Biochemist: The target is an Abi-like protein from Bacteroidales, possibly a single domain of it.

Target sequence: MTKTATTIDEQIDLLKERGLTIQDEHKAREILLDIGYYRLGFYLFPFEKSFPNLSNRTHDYFPGATFEDAVNLYYFDFDLRLLLLRYLTRIEIAFCTALVYNLSNKYNSNSGYSENS

Starting minibinder: MSKEFKEEVLRKVLLMLAEMLRKNLGKSKSKVIRRVAEIIADFLEERAENDGNVTIKEVRERVDKEMDKDFEFN

In silico complex, binder last:
């Protein structure tokens, strides 16, 4: 049987099993449904004990890491991408869309995309 | 302490993001894009020297300020 967490409830259970604190589970369910578990994983990685090492990931979070920490990184990254788009021309948008995308994916899936607004 | 450890994670994240900005957008053919990436990377590095806390409002304000100075002299 695969250990993939396919339902929102399974995803929440897995995150808690790995040591993540979820302060508001109702809101966490809404966020998981909206953002997606896989995408949110990129923003959870900085809070893993093994960060930034990809070759020896333990998938355990450091004590005190919260779901909100990852969500804050996600929103910072989202807003940072919007800020960068203000300065793109139509032609440069065609080229820079790949660059903006690569910023979110290039360095170990954890390129530091969050801060509180 | 949990707060101090989170701050260390945030510092690392900011430094990694600054490096990505310089490497990926610093090669842009657009002078505007290169300058904006430089401003943001510099600001993220400044905040990483402290507690790693930064808001997008602060980033936007810094970019607007620096870009206004550049435009004023061109």
């Amino acid at each position: 049987m695969t250990k993939t967490a396919t339902t929102i409830d399974e995803q929440i259970d897995l995150l808690k099993e790995r040591g993540l604190t979820i302060q508001d589970e109702h809101k966490a369910r809404e966020i998981l449904l909206d953002i997606g578990y896989y995408r949110l994983g990129f923003y959870l990685f900085p809070f893993e004990k093994s960060f930034p090492n990809l070759s020896n990931r333990t998938h355990d979070y450091f004590p005190g890491a919260t779901f909100e920490d990852a969500v804050n990184l996600y929103y910072f990254d989202f807003d940072l991408r919007l800020l960068l788009l203000r300065y793109l021309t139509r032609i440069e948008i065609a080229f820079c869309t790949a660059l903006v995308y690569n910023l979110s994916n290039k360095y170990n899936s954890n390129s530091g995309y969050s801060e509180n607004s | 302490m949990s707060k101090e450890f989170k701050e260390e994670v945030l510092r690392k994240v900011l430094l990694m993001l600054a490096e990505m900005l310089r490497k990926n957008l610093g090669k842009s053919k657009s002078k505007v894009i290169r300058r904006v990436a430089e401003i943001i990377a510099d600001f993220l590095e400044e905040r990483a020297e402290n507690d790693g806390n930064v808001t997008i409002k602060e980033v936007r304000e810094r970019v607007d300020k620096e870009m206004d100075k550049d435009f004023e002299f061109n």

All structures and binding effects here come from evaluating computer-modelled interfaces, not from measurement.

What happens when the binder takes V13L and L17A in helix 1, with T55I in a loop?

Structural biologist: A large predicted loss. In the parent sequence, V13 rests against target P46 and L73, while L17 and T55 graze target F76. Leucine may crowd the first site, but the variant has no reliable placement, so the cause stays open.

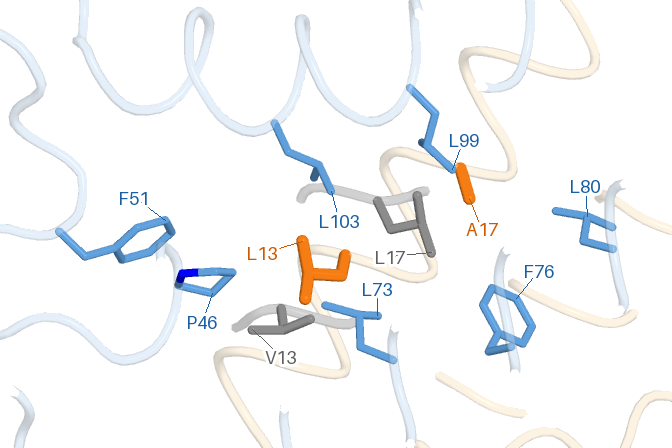
V13L and L17A near target P46, L73 and F76, with old side chains gray, new ones orange and target residues blue. Only one of the repeated predictions is pictured each time, with dashes for its possible hydrogen bonds; some don't hold up in repeat predictions, and the text doesn't count them.

Biochemist: How about S2G in helix 1 and S30D in a loop?

Structural biologist: Predicted binding is essentially unchanged, and the parent sequence stays. Glycine gives up a faint touch on target P63 and G64. D30 lies against target I91 instead of hydrogen bonding to target E92, and binder V9 leaves target F62. Neither serine appears essential.

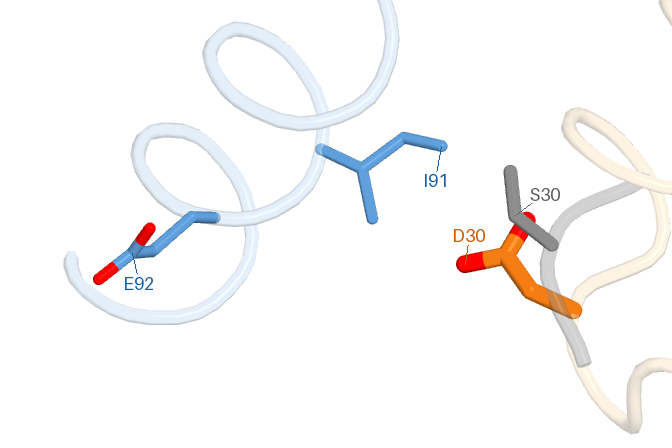
S30D beside target I91 and E92.

Biochemist: And K6E and L17Y in helix 1, plus R60M in helix 3?

Structural biologist: That binder is less likely to bind, by the model, and its position is uncertain. K6 had a salt bridge to target D69 and a hydrogen bond to the target's G64 backbone. Glutamate would put like charges together, though the changes near target F76 and L83 could also matter.

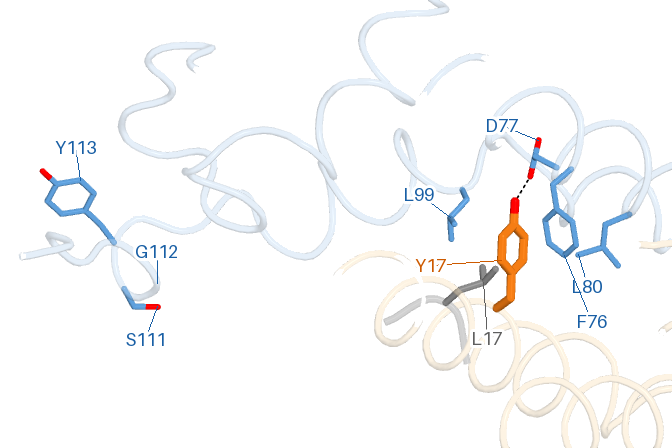
L17Y near target F76, D77 and L80.

Biochemist: What if helix 1 carries K6Y and L21F?

Structural biologist: The prediction is a loss, with no dependable arrangement to inspect. Tyrosine, like glutamate, cannot supply the positive charge for target D69, which may be the common problem. However, L21, which skimmed target L84, changes too.

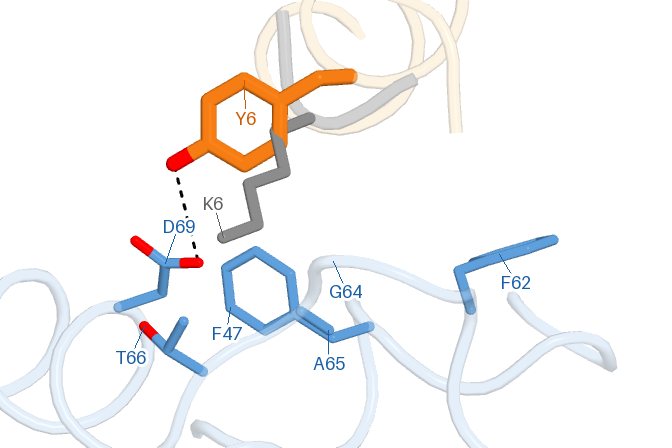
K6Y near target F62, G64 and D69.

Biochemist: Next, V36Q and I40L in helix 2, with V54E in a loop?

Structural biologist: It is far less likely to bind, by the model, which cannot settle on a complex. The original residues cover target Y87, L80 and F76, respectively. Polar groups or altered shapes may suit that hydrophobic surface poorly, but I cannot separate the changes.

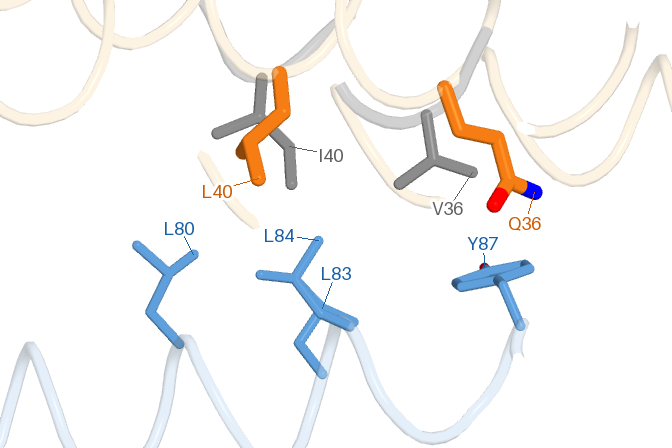
I40L and V36Q near target L80 and Y87, with the variant overlaid on the parent's pose.

Biochemist: What do S2E, I33A and V54Y do?

Structural biologist: They bring a predicted loss. S2 was peripheral, but I33 in helix 2 leaned on target L88, and V54 on target F76. Alanine may be too small or tyrosine too bulky; without a trustworthy pose, that is conjecture.

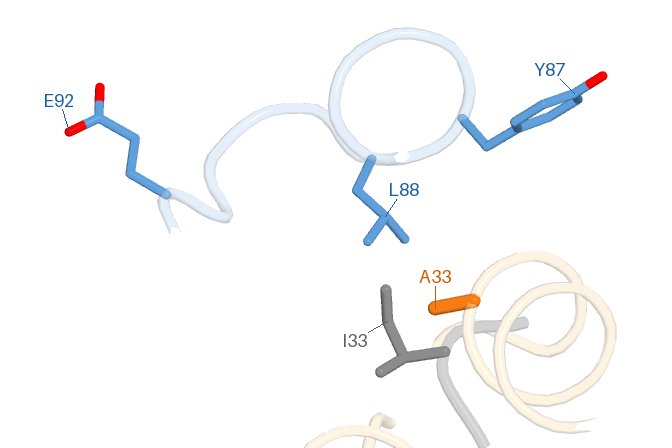
I33A near target Y87, L88 and E92.

Biochemist: Suppose helix 3 gets two methionines, V59M and R60M.

Structural biologist: The predicted loss is large, and the binder finds no clear seat. V59 sat against target F76 and L83, and R60 against L83. Removing the positive charge near target R86 sounds helpful, but any benefit is hidden in this pair.

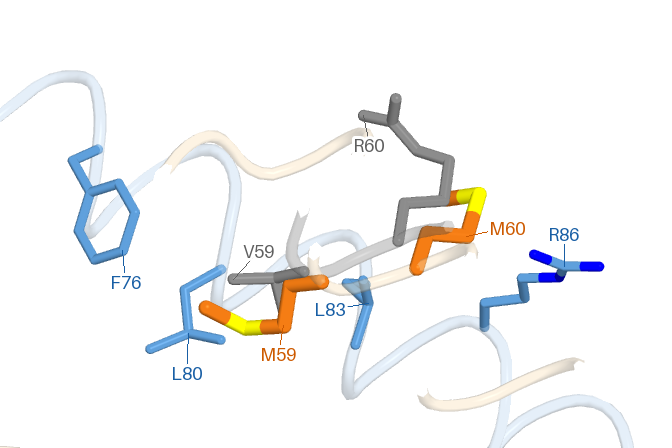
V59M and R60M near target F76, L83 and R86.

Biochemist: And the aromatic pair T55Y and R60W?

Structural biologist: Binding is less likely, by the model. Large rings replace a threonine at the edge of target F76 and a flexible arginine on target L83. They might be hard to accommodate, though the placement is too doubtful to show that.

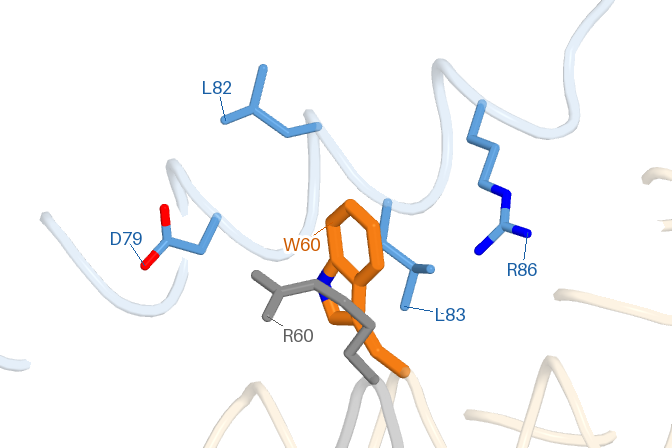
R60W near target D79, L83 and R86.

Biochemist: What about V9M, I33M and V59I, one in each helix?

Structural biologist: A predicted loss, again without a convincing complex. V9 nestled among target P46, F47 and F62, I33 met target L88, and V59 met target F76 and L83. All the replacements are hydrophobic, so shape probably matters somewhere among these sites.

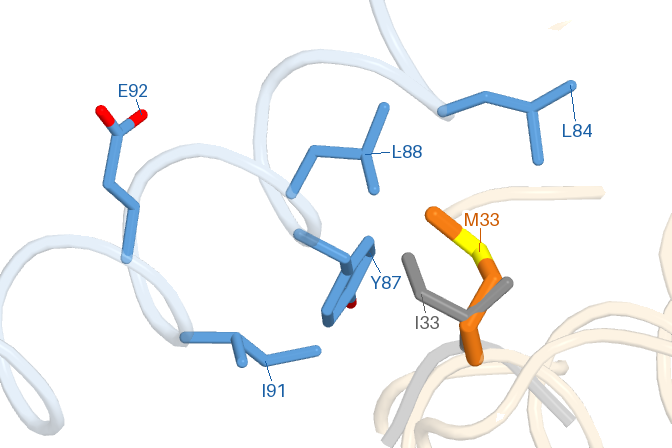
I33M near target L84, Y87 and L88.

Biochemist: How do I56H and D64Y fare in helix 3?

Structural biologist: They make binding less likely, by the model. I56 spanned target F76, D79 and L80, and D64 hydrogen bonded to target Y87. A polar ring could disturb the former and tyrosine the latter, but the new contacts are unresolved. The starting binder remains the parent sequence.

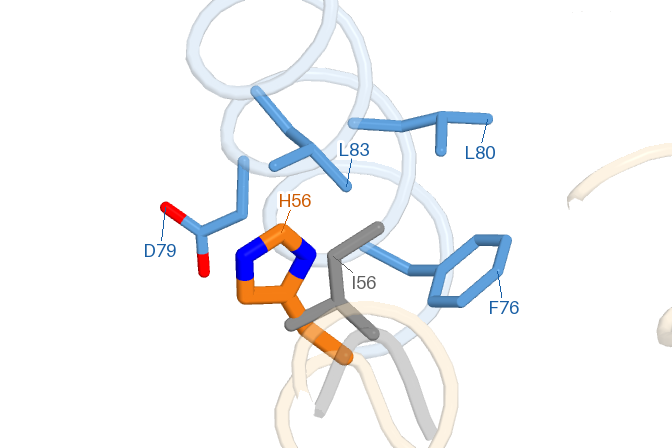
I56H near target F76, D79 and L80.

Biochemist: What comes of F5R and K12I in helix 1?

Structural biologist: A predicted gain, and both are carried forward. R5 keeps the contact that phenylalanine made with target F62. Where lysine met only target F51, I12 also reaches target P52. A branched hydrocarbon plausibly suits those two rings, although the credit belongs to the pair.

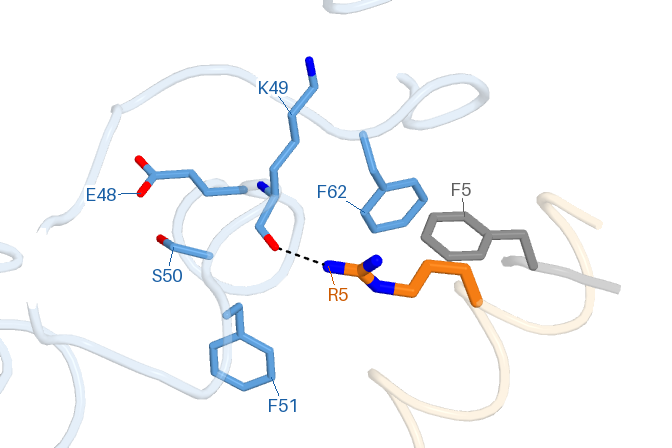
F5R near target E48, K49, F51 and F62.

Biochemist: On that parent sequence, what about L25R in helix 1 and R60Q?

Structural biologist: The model predicts a loss. L25 lay on target L84, whereas arginine finds no lasting partner. Q60 keeps target L83 and removes the like charge near target R86, so the missing leucine contact is a plausible, unproven cause.

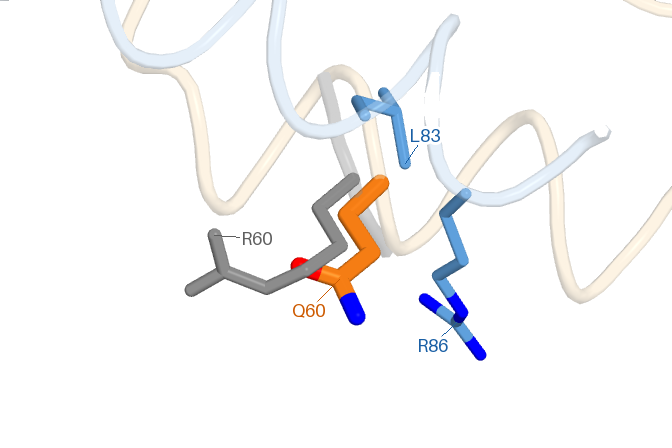
R60Q beside target L83 and R86.

Biochemist: And L17K, with V36A and A37Y in helix 2?

Structural biologist: This one is more likely to bind, by the model, and becomes the parent sequence. Position 17 trades contact with target F76 for a salt bridge to target D77 and packing on target L80. A36 releases target Y87 and only brushes target L84. Y37 covers L84, which its alanine predecessor did not, while binder L25 leaves it. The charge pair and the new ring may both contribute.

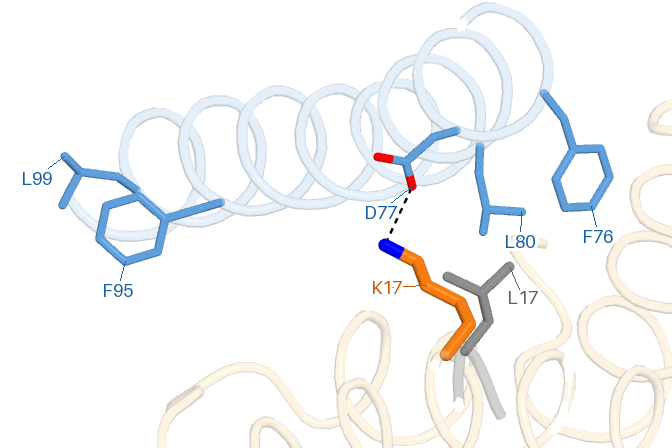
L17K near target F76, D77 and L80.

Biochemist: Where do M16E, V54T and R60L take it?

Structural biologist: To a predicted loss. E16 in helix 1 drops methionine's contact with target F51. T54 still meets target F76, but L60 only grazes target L83 and R86, and binder V32 leaves target Y87. Thinner packing may outweigh a new hydrogen bond from binder R5 to the target's E48 backbone.

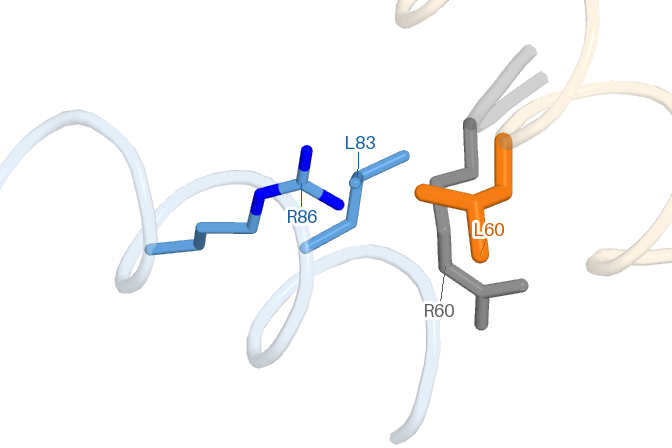
R60L beside target L83 and R86.

Biochemist: What about R5Q, A36Q and Y37F?

Structural biologist: Less likely to bind, by the model. Q5 loses arginine's hydrogen bond to the target's F51 backbone and its contact with target F62. The binder shifts: its K6 and V9 also leave F62, and its V32 leaves target Y87. Q36 reaches Y87, F37 adds target L88 to L84, and binder M1 and M20 find partners, apparently without compensating.

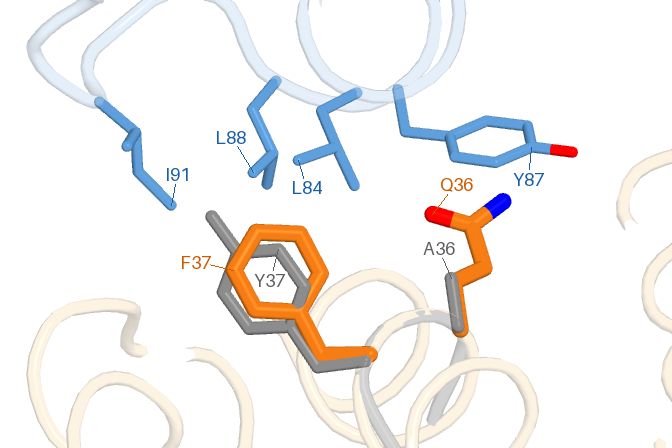
Y37F and A36Q near target L84, Y87 and L88, with the old binder overlaid on the new pose.

Biochemist: And M16Q with V32R?

Structural biologist: The pair gives a predicted gain and joins the parent sequence. Q16 only skims target F51 and P52, where methionine packed on F51. R32 keeps target Y87 but loses valine's contact with target I91. These sparser contacts do not explain the result.

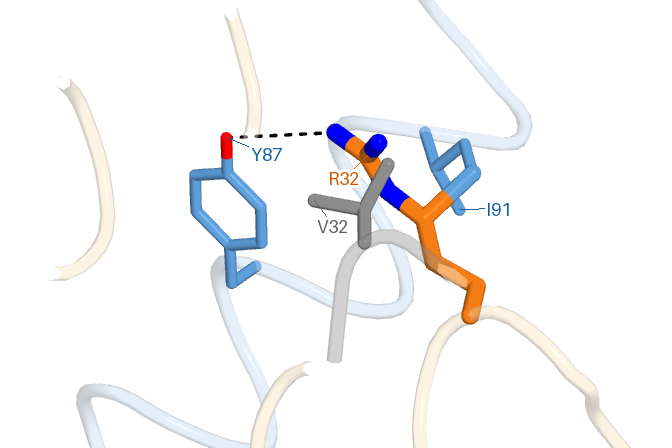
V32R near target Y87 and I91.

Biochemist: What follows from I12L, with V63T in helix 3?

Structural biologist: A predicted loss, although the partners stay the same: target F51 and P52 for position 12, and target Y87 for 63. Different branching, or a hydroxyl in place of a methyl, might fit less well, but the contacts cannot tell us.

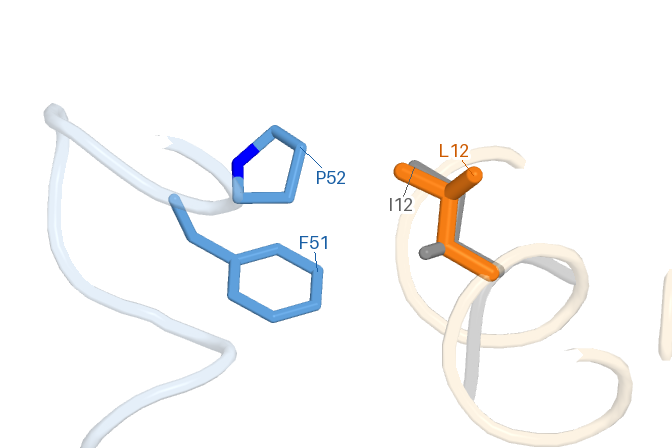
I12L beside target F51 and P52.

Biochemist: And L44F alone, in helix 2?

Structural biologist: It yields a predicted gain and is kept. Leucine hardly reached target F76, while phenylalanine packs against both F76 and target L80. This step isolates one change, and the larger ring probably helps by filling space over that hydrophobic patch.

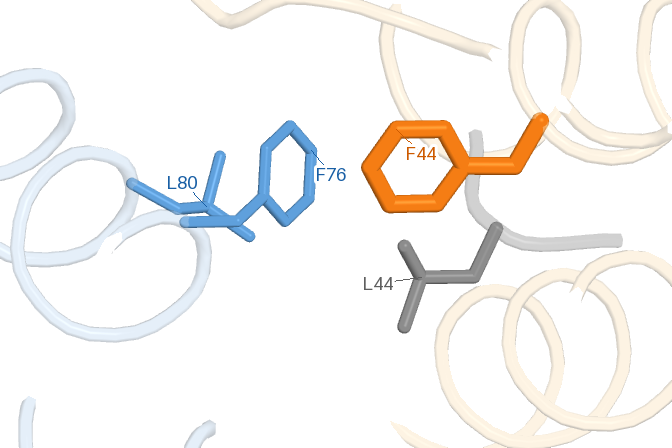
L44F beside target F76 and L80.

Biochemist: Which design comes out best overall?

Structural biologist: The one combining F5R, K12I, M16Q, L17K, V32R, V36A, A37Y and L44F. It shows a large predicted gain over the start, with a confidently modelled interface.

Final sequence: MSKERKEEVLRIVLLQKAEMLRKNLGKSKSKRIRRAYEIIADFFEERAENDGNVTIKEVRERVDKEMDKDFEFN

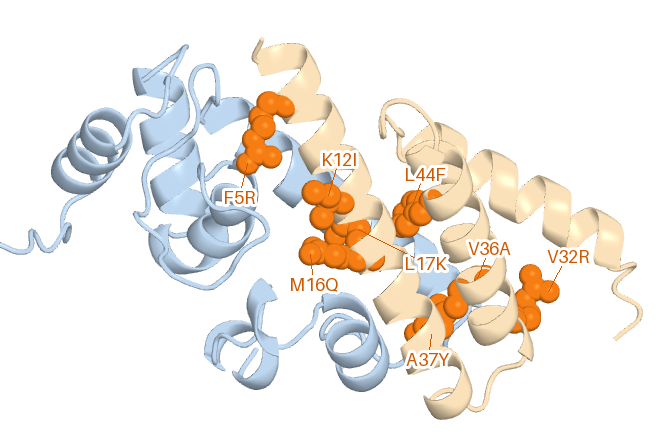
The whole final complex, with the target pale blue, the binder pale orange and side chains that differ from the start as orange spheres.

Biochemist: So what does this target want from a binder?

Structural biologist: The predictions favor close hydrophobic coverage of target F76, L80, L83, L84, Y87 and L88. The binder supplies compact branched side chains at I33, I40, V54, I56, V59 and V63, the long M67, and rings at Y37 and F44. Only the ring at 44 has support from a single change.

On helix 1, they favor binder V9, I12 and V13 against the patch formed by target P46, F47, F51, P52 and F62. Positive side chains complete it: binder K6 and K17 pair with target D69 and D77, and binder R5 hydrogen bonds to the target backbone at E48, K49 and F51.

They argue against removing the charge at binder position 5 or 6, or making the compact core residues bulkier or more polar. Every variant replacing binder R60 also shows a predicted loss, despite the nearby target R86. Those warnings all come from combined changes, so each is tentative for any one position.